The target is a DUF3263 domain-containing protein, or possibly one domain of it, from Tessaracoccus sp. OH4464_COT-324.

Target sequence: MVGNGANDWGQLSAHDAAVLDFEDSWDRTSSPKDQAIMERFGCSSAAYYQRLNLLLDDPAALSYKPVLVKRLLRLRSQRQVARGSELLR

The site combines an N-terminal loop around Asp8 and Trp9 with a mostly helical stretch from Asp57 to Val81. It offers acidic Asp8, Asp57 and Asp58, basic Lys70 and Arg74, and nonpolar Trp9, Pro59, Leu62 and Leu73.

The starting binder is an antibody Fv: VH: EVQLLESGPGLVKPSQTLSLTCTVSGGSISSGGLYWSWIRQHPGKGLEWIGYITSSGSTNYNPSLKSRVAMSVDTSKNQFSLTLSSVTAADTAVYYCARRKRKSKQFRIWGQGTLVTVSS VL: DIQMTQSPSSLSASVGDRVTIACRASQSISLFLNWYQQKPGKAPKLLIYALDVLESGVPSRFSGSGSGTDFTLTISSVRPEDFATYFCQQGLTTPVTFGQGTKVDIK

The predicted pose of the binder on its target:
Amino acid sequence: MVGNGANDWGQLSAHDAAVLDFEDSWDRTSSPKDQAIMERFGCSSAAYYQRLNLLLDDPAALSYKPVLVKRLLRLRSQRQVARGSELLR
Amino acid sequence: EVQLLESGPGLVKPSQTLSLTCTVSGGSISSGGLYWSWIRQHPGKGLEWIGYITSSGSTNYNPSLKSRVAMSVDTSKNQFSLTLSSVTAADTAVYYCARRKRKSKQFRIWGQGTLVTVSS
Amino acid sequence: DIQMTQSPSSLSASVGDRVTIACRASQSISLFLNWYQQKPGKAPKLLIYALDVLESGVPSRFSGSGSGTDFTLTISSVRPEDFATYFCQQGLTTPVTFGQGTKVDIK
């Protein structure tokens, strides 16, 4: 379990920490990312990104890797603005 | 898109019970991982978190109000409700329902608010 | 409970001014600080979360900064539509708590 000490929303699971570690360290020049995801986690890219998206809203994830999580939050926000998703807020 | 709307009496007499209902539209109250929340704002003042309820009926209340607060959820009506007992003039406020995700504590979806005045 | 204290309670600014609003937590809240804008007769609207991450659709003239217990909301060049009351809110512990608000009036 990886977490930032006691709080009222729980701790980061080992699997979720591994997802964040993989995302933070992944090197695009090594191999296709979809293949690396399947090899590392045994899941589809869609399932991986769905989980990663949930992690961005998790304060345990933000506490564990704040630079990574904030970067991804800003990218998600940019994609929402580009799609006009402000209408869905 | 999810929308929230507060309803209930705008005037309540001291010592009585304030009752409010929040109706959810454009989404289901039964969606998992959500905290259906009440927040109030006293006239010309800041915001006070009252508490939340989940679709399964789990609650968490502000300790300052816990002895007087109850919340309920009616999934068949897509509604959640607040009661606050033994009210005084200090309970006069605009009452908001709001929604947040269980894991994050920012409130992105709010109702329009309803003023409740406690007066003789 | 974590108390949040804002200053000033109110201020007046001209269009184009830089506006800063301070928020202090009674104990460290790490980076779990949110800012809301509230216009008269409306519900609060989330502006900034996680200390300095802008909510989708919020103009880049808004920024957040600070650390631990001392936080600042900055409007780099205030616009007429920024006339509103601003609230900070800690998102670390329950009960969630808000600052008392800072009213920004346009001169």

Binder residues are marked VH or VL, unmarked residues belong to the target, and numbering is sequential along each chain. Each candidate is built on and compared with the incumbent, the best design so far. Nothing here has been made or tested; all structures and outcomes are computed.

## Candidate 1

Q: What happens to predicted binding with VH p.Ser104Gly and VL p.Glu55Pro/p.Leu92Asn?

A: It gets much weaker. In the incumbent, VL Leu92 rests against Trp9, while VH Ser104 and VL Glu55 only graze Asp57 and Ser77. The candidate cannot be placed reliably, so its contacts are unknown and no single edit can be blamed.

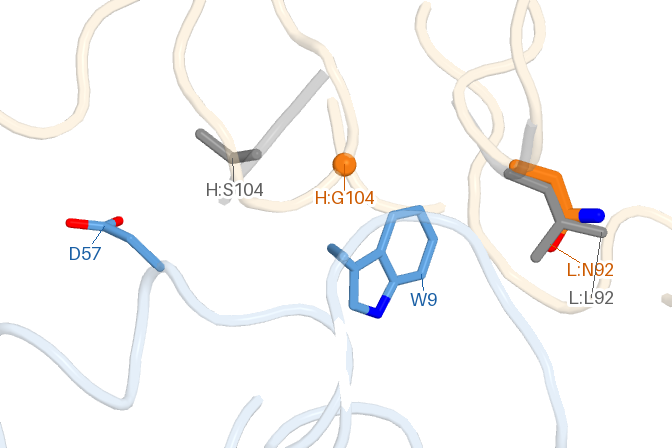
VL p.Leu92Asn and VH p.Ser104Gly, overlaid on the earlier pose near Trp9 and Asp57, with old side chains gray, new ones orange and target residues blue. Dashes in these pictures mark polar contacts in a single prediction; a bond that most other predictions lack is treated as absent in the text.

## Candidate 2

Q: What does VL p.Leu51Glu do to the modelled strength of the complex?

A: Strengthens it. VL Leu51, in CDR-L2, hardly reaches Lys70, whereas glutamate forms a salt bridge with it. Matching that positive charge probably explains the gain. This candidate becomes the incumbent.

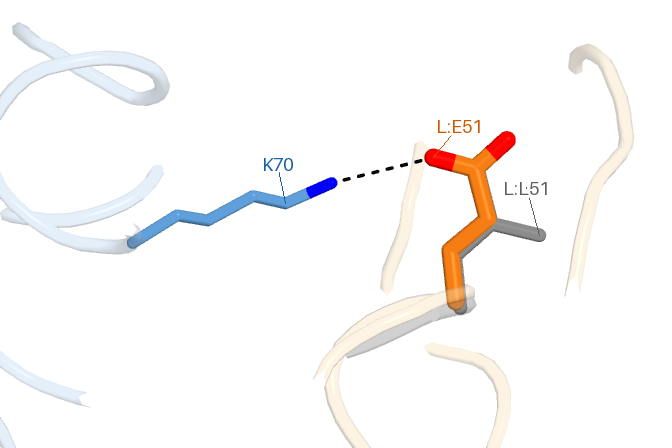
VL p.Leu51Glu beside Lys70.

## Candidate 3

Q: What's the predicted effect on binding of VH p.Lys103Pro and VL p.Ser56Thr/p.Leu92Val?

A: Negative. In CDR-H3, VH Pro103 trades a salt bridge with Asp58 for packing against Asp57 and Leu62, and VH Lys101 loses its bridge to Asp57. VL Thr56 hydrogen-bonds to Ser77 but no longer Gln80, and VL Val92 only brushes Trp9. The lost charge pairs are plausible culprits. The incumbent stays.

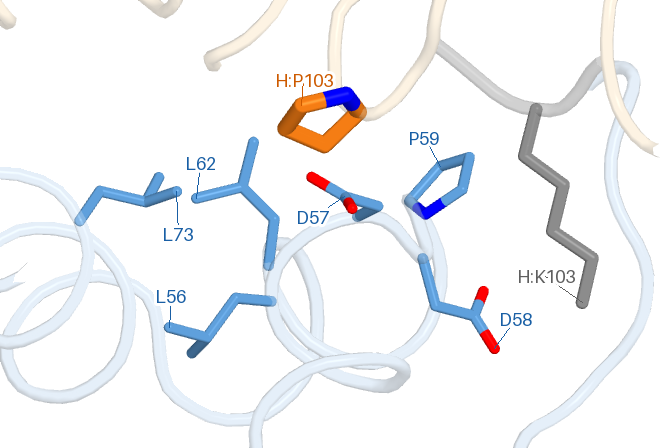
VH p.Lys103Pro near Asp57, Asp58 and Leu62, with the old binder overlaid on the new pose.

## Candidate 4

Q: How does predicted binding change if we go with VL p.Leu31Ile/p.Phe32Leu/p.Ala50Phe?

A: It gets weaker. VL Ile31 still meets Leu62, but VL Leu32 lets go of it. The bulky VL Phe50 lies against Asp57, Pro59, Leu62 and Leu73, and the pose shifts. VH Arg108 replaces VH Lys101 as Asp57's salt-bridge partner, while VL Val53 leaves Arg74 and VL Ser56 loses a hydrogen bond to Ser77. The new packing apparently fails to repay the rearrangement.

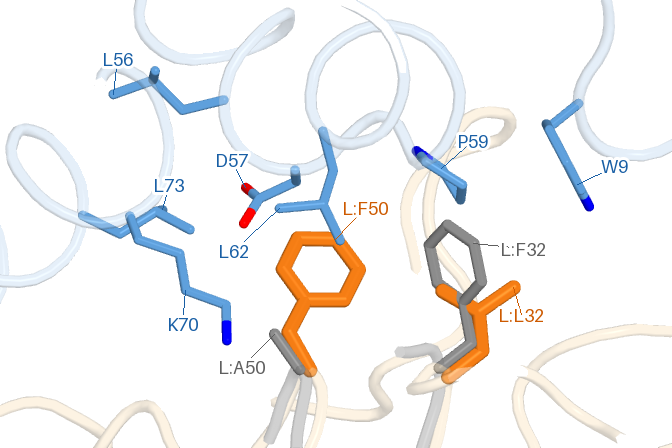
VL p.Phe32Leu/p.Ala50Phe among Trp9, Pro59, Leu62 and Leu73.

## Candidate 5

Q: What does VL p.Phe32Ile/p.Val53Ile/p.Ser56Pro do to the computed strength of the complex?

A: Nothing notable. VL Ile32 keeps Trp9 but gives up Pro59 and Leu62, while VL Ile53 adds Leu73 to its packing against Lys70 and Arg74. VL Pro56 rests on Ser77 and Gln80 instead of hydrogen-bonding to them. Gains and losses may cancel, and the incumbent stays.

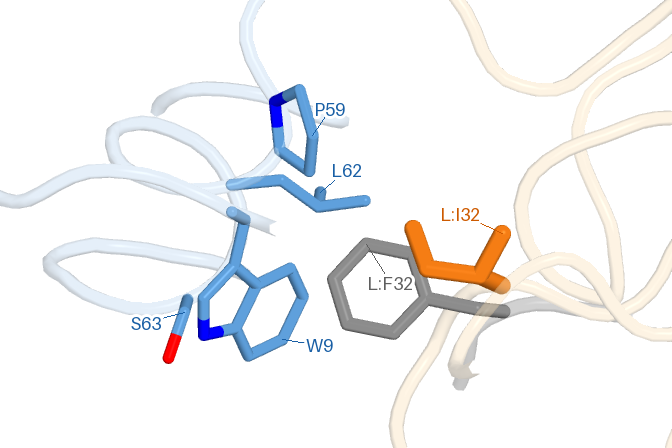
VL p.Phe32Ile near Trp9, Pro59 and Leu62.

## Candidate 6

Q: What's the predicted effect on binding of VH p.Leu34Tyr/p.Tyr35Arg and VL p.Ser56Thr?

A: Positive, and all these edits carry forward. Neither CDR-H1 position contacts the target consistently, before or after. VL Thr56 keeps serine's side-chain hydrogen bonds to Ser77 and Gln80, though not its backbone bond, and the VL Asp52 backbone gains a bond to Arg74. Threonine also appears in the weaker candidate 3, and the contacts don't reveal which edit helps here.

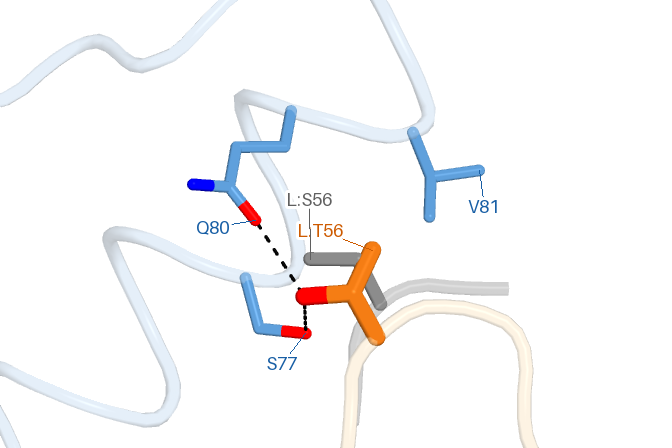
VL p.Ser56Thr beside Ser77, Gln80 and Val81.

## Candidate 7

Q: What happens to predicted binding with VH p.Lys103Thr?

A: It weakens. VH Lys103 lies along Trp9 and Pro59 and forms a salt bridge with Asp58. Short, neutral threonine offers only a hydrogen bond to the Asp57 backbone. As with the earlier proline, the position seems to miss lysine's reach and charge.

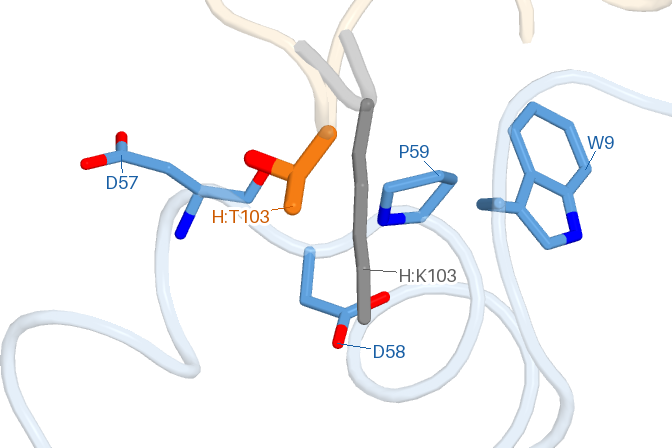
VH p.Lys103Thr near Trp9, Asp57, Asp58 and Pro59.

## Candidate 8

Q: What does VL p.Thr56Lys do to the modelled strength of the complex?

A: Weakens it greatly. Threonine's hydrogen bonds to Ser77 and Gln80 give way to glancing contact, and the VL Asp52 backbone loses Arg74. Since the proline-bearing candidate 5 holds level without those hydrogen bonds, lysine's length or charge, near a basic helix, may be the larger problem.

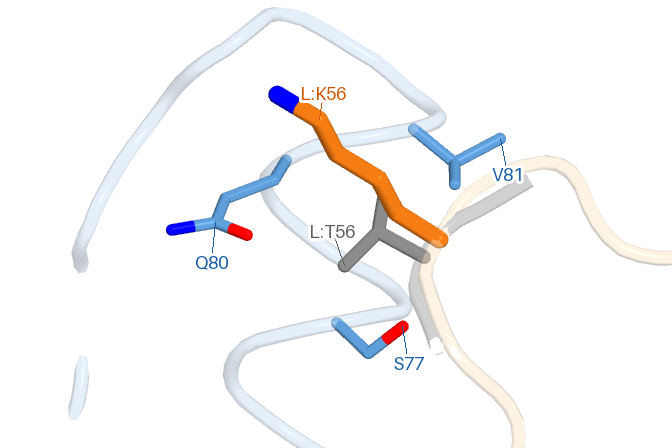
VL p.Thr56Lys beside Ser77, Gln80 and Val81.

## Candidate 9

Q: Briefly, what's the predicted effect of VL p.Val53Gln on binding?

A: Strongly negative. Valine nestles against Lys70 and Arg74, but glutamine retains only Lys70. The backbone bonds from VL Ala50 to Lys70 and VL Asp52 to Arg74 disappear, VH Lys103 leaves Pro59, and VH Lys101 approaches the like-charged Arg76. A branched nonpolar residue probably seats CDR-L2 against the hydrocarbon stems of Lys70 and Arg74, which also fits the earlier isoleucine.

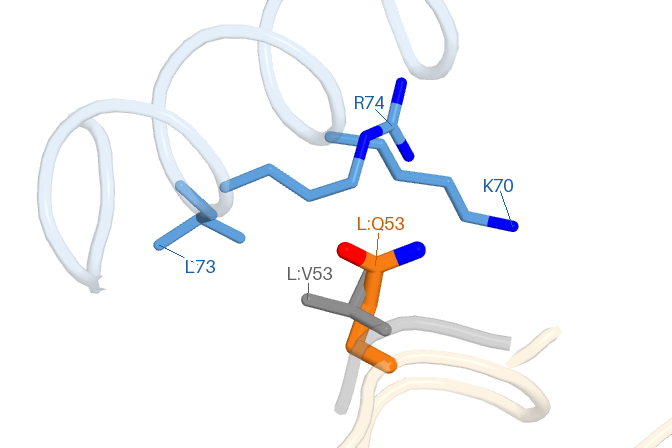
VL p.Val53Gln near Lys70, Leu73 and Arg74.

## Candidate 10

Q: What happens to predicted binding if we go with VL p.Phe32Ile/p.Tyr49Leu/p.Thr56Tyr?

A: It gets weaker. VL Ile32 loses Leu62, framework residue VL Leu49 keeps Leu73, and VL Tyr56 leans on Ser77 without threonine's hydrogen bonds. VH Ser104 gains a backbone bond with Asp57, but VH Lys105 exchanges its Asp8 salt bridge for packing on Trp9 and Pro59, and the VL Asp52 backbone releases Arg74. The polar losses may outweigh the gains.

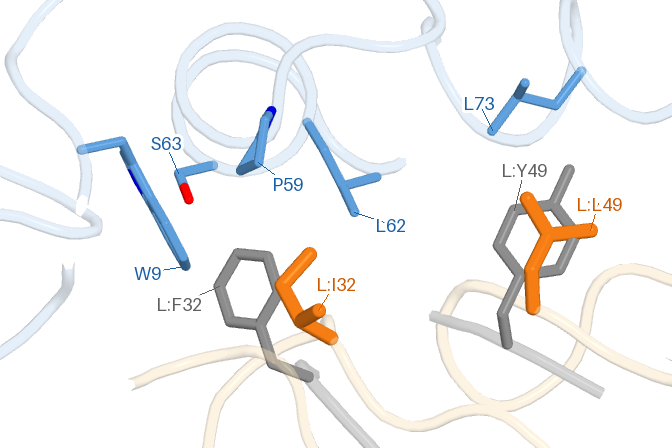
VL p.Phe32Ile/p.Tyr49Leu near Trp9, Pro59, Leu62 and Leu73.

## Candidate 11

Q: What does VL p.Phe32Met/p.Asp52Thr/p.Thr94Leu do to the computed strength of the complex?

A: Weakens it sharply, leaving no trustworthy pose. The edits remove the VL Phe32 ring from Trp9, Pro59 and Leu62, and the VL Asp52 charge from Lys70 and Arg74. VL Thr94 only skims Asp8 in the incumbent, so the other edits are likelier suspects.

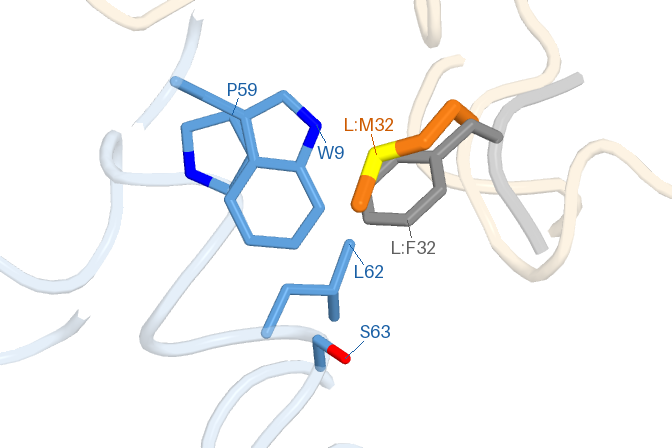
VL p.Phe32Met near Trp9, Pro59 and Leu62.

## Candidate 12

Q: What's the predicted effect on binding of VH p.Lys105His and VL p.Asp52Glu/p.Leu92Trp?

A: Strongly negative. VH His105 gives up lysine's salt bridge with Asp8, while VL Trp92 meets Trp9 as leucine does. VL Glu52 still pairs with Lys70 and Arg74, but its backbone bond goes, as does that of VL Ala50, and VL Val53 slips from Arg74 to Leu73. Either the lost charge or the longer acid could be responsible.

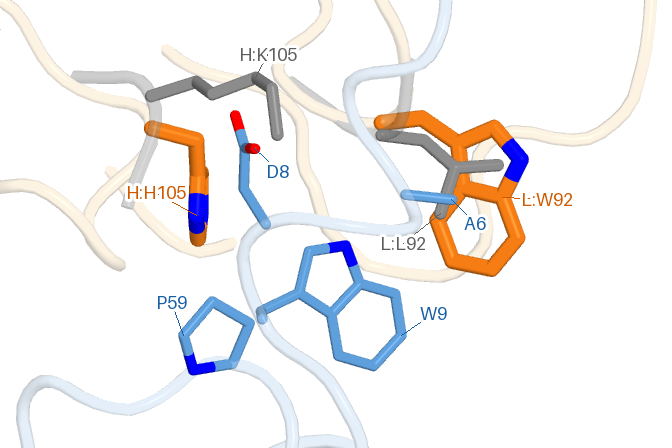
VL p.Leu92Trp and VH p.Lys105His near Asp8, Trp9 and Pro59.

## Candidate 13

Q: How does predicted binding respond to VH p.Arg100Asn/p.Ser104Asn and VL p.Leu92Val?

A: It improves, making this the incumbent. VH Asn104 hydrogen-bonds to the Asp57 backbone, where serine makes only light contact. In CDR-L3, VL Val92 trades Trp9 for packing on Asn7 and a backbone-to-backbone bond with Asp8. VH position 100 has no lasting contact either way. The new bonds may help, but valine forms no such bond in candidate 3, so credit belongs to the combination.

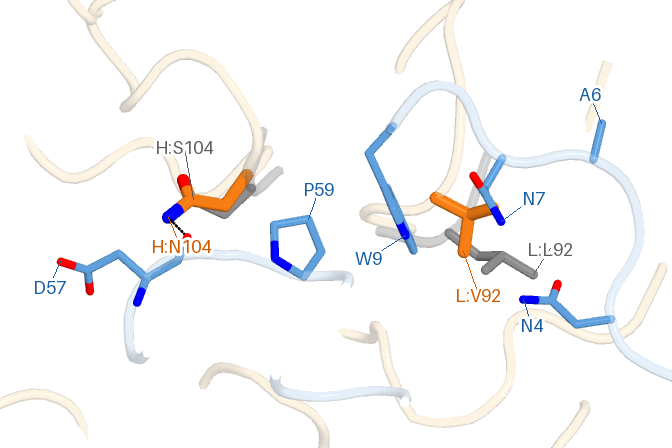
VL p.Leu92Val and VH p.Ser104Asn near Asn7, Trp9 and Asp57.

## Candidate 14

Q: What does VL p.Glu51Trp do to the modelled strength of the complex?

A: Weakens it. Tryptophan scarcely meets Lys70, so the salt bridge is gone, and VL Val92 also loses its bond with Asp8. Together with the original leucine, this suggests that charge serves the position better than nonpolar bulk.

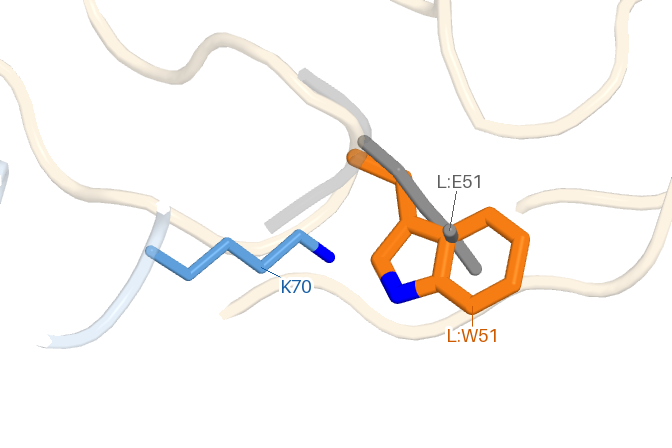
VL p.Glu51Trp beside Lys70.

## Candidate 15

Q: What's the predicted effect on binding of VH p.Asn104Pro and VL p.Ser28Ile/p.Ile29Thr?

A: Negative. VH Pro104 cannot donate asparagine's hydrogen bond to Asp57. VL Ile28 loses serine's faint contact with Gly3 and Gly5, and VL position 29 stays out of steady contact. VL Val92 also releases Asn7 and Asp8, so the cost may be spread across several loops.

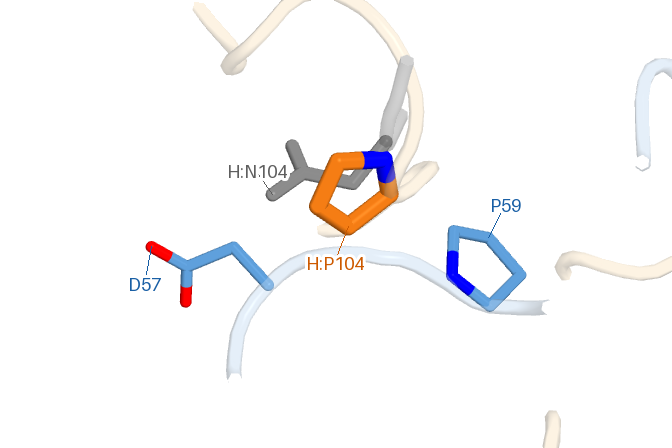
VH p.Asn104Pro near Asp57 and Pro59.

## Candidate 16

Q: What happens to predicted binding with VL p.Thr94Ser?

A: Nothing really; it's roughly unchanged. VL Thr94 bonds to Asp8 through its backbone, and serine does so through its side chain. Either small hydroxyl residue seems adequate, and the incumbent keeps threonine.

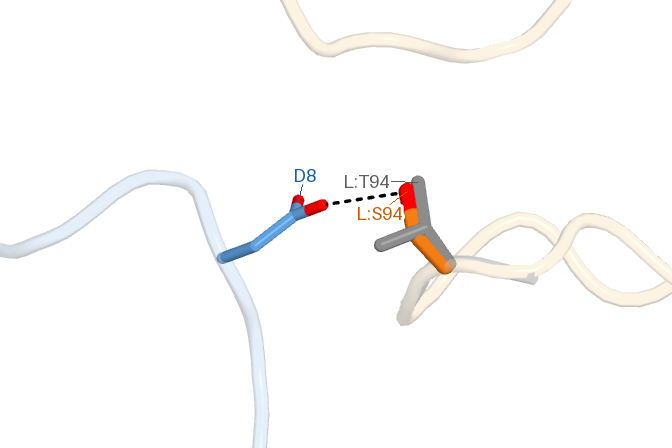
VL p.Thr94Ser beside Asp8.

## Candidate 17

Q: What does combining VH p.Asn104Asp with VL p.Phe32Tyr/p.Asp52Ser do to the computed strength of the complex?

A: Weakens it greatly. VL Tyr32 adds hydrogen bonds to the Pro59 and Ser63 backbone, but VL Ser52 reduces the Lys70 and Arg74 salt bridges to hydrogen bonds. VH Asp104 loses its bond to Asp57 and brings negative charge near that acid. VL Ala50 and VL Val53 also loosen their hold. The poorer charge match is a plausible cause.

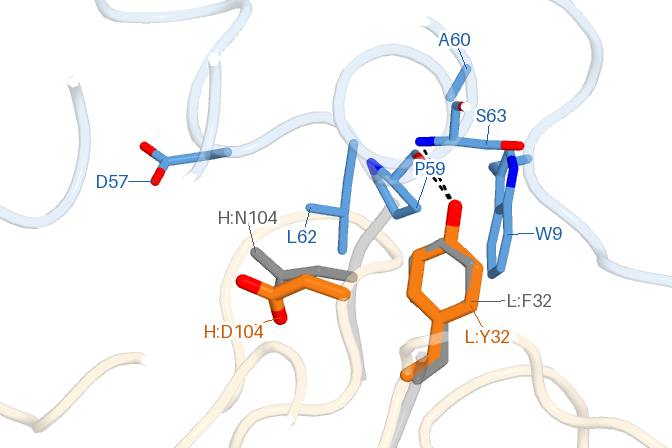
VL p.Phe32Tyr and VH p.Asn104Asp near Trp9, Asp57, Pro59 and Ser63.

## Candidate 18

Q: What's the predicted effect on binding of VH p.Asn104Tyr and VL p.Tyr49Phe/p.Asp52Thr?

A: Strongly negative, with no dependable pose to inspect. In the incumbent, VH Asn104 bonds to Asp57, VL Tyr49 meets Leu73, and VL Asp52 pairs with Lys70 and Arg74. Every candidate replacing VL Asp52 fares far worse, although always alongside other edits.

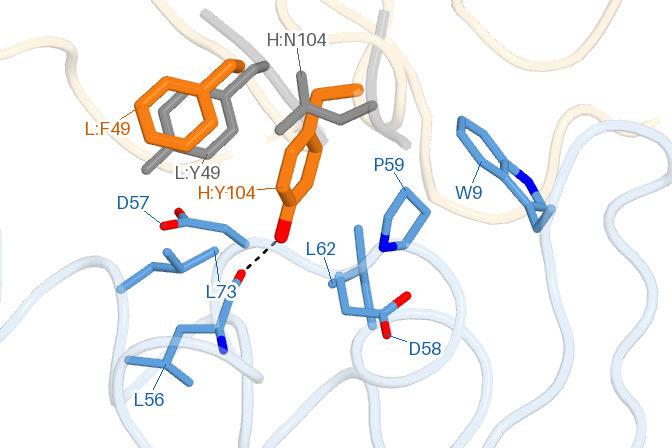
VH p.Asn104Tyr and VL p.Tyr49Phe near Asp57, Pro59 and Leu73.

## The overall best design

Candidate 13 is the best, with a confidently modelled interface and far better predicted binding than the start. It carries VH p.Leu34Tyr/p.Tyr35Arg/p.Arg100Asn/p.Ser104Asn and VL p.Leu51Glu/p.Ser56Thr/p.Leu92Val.

Final sequence: VH: EVQLLESGPGLVKPSQTLSLTCTVSGGSISSGGYRWSWIRQHPGKGLEWIGYITSSGSTNYNPSLKSRVAMSVDTSKNQFSLTLSSVTAADTAVYYCARNKRKNKQFRIWGQGTLVTVSS VL: DIQMTQSPSSLSASVGDRVTIACRASQSISLFLNWYQQKPGKAPKLLIYAEDVLETGVPSRFSGSGSGTDFTLTISSVRPEDFATYFCQQGVTTPVTFGQGTKVDIK

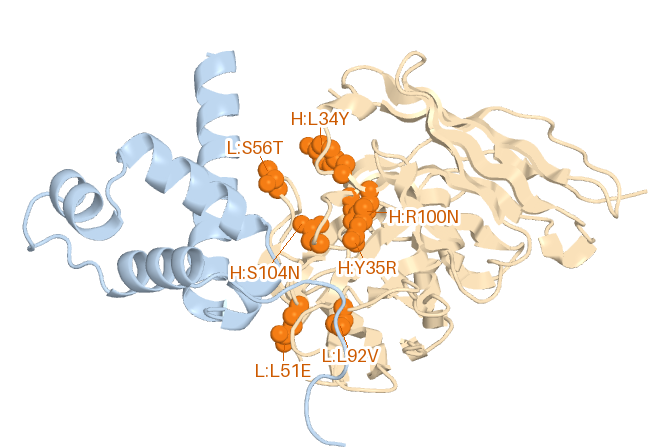
The whole final complex, with the target pale blue, the binder pale orange and side chains that differ from the start as orange spheres.

## What this target wants

The predictions favor matching charge on each side of the site. VH Lys101, VH Lys103 and VH Lys105 pair with Asp57, Asp58 and Asp8, while VL Glu51 meets Lys70 and VL Asp52 meets Lys70 and Arg74. Single edits support VH Lys103 and VL Glu51 directly.

Between those charges, the models favor nonpolar packing: VL Phe32 on Trp9, Pro59 and Leu62, VL Leu31 on Leu62, VL Tyr49 on Leu73, and a compact, branched VL Val53 against Lys70 and Arg74. Small hydroxyl residues suit VL positions 56 and 94. VH Asn104 and VL Val92 add bonds to the target backbone, though their benefit is never isolated.

The clearest things to avoid are lysine at VL 56, glutamine at VL 53, nonpolar bulk at VL 51 and threonine at VH 103. Combined edits also argue against replacing VL Asp52 or enlarging VL Ala50. New contacts do not guarantee better predicted binding when existing salt bridges and backbone bonds are lost.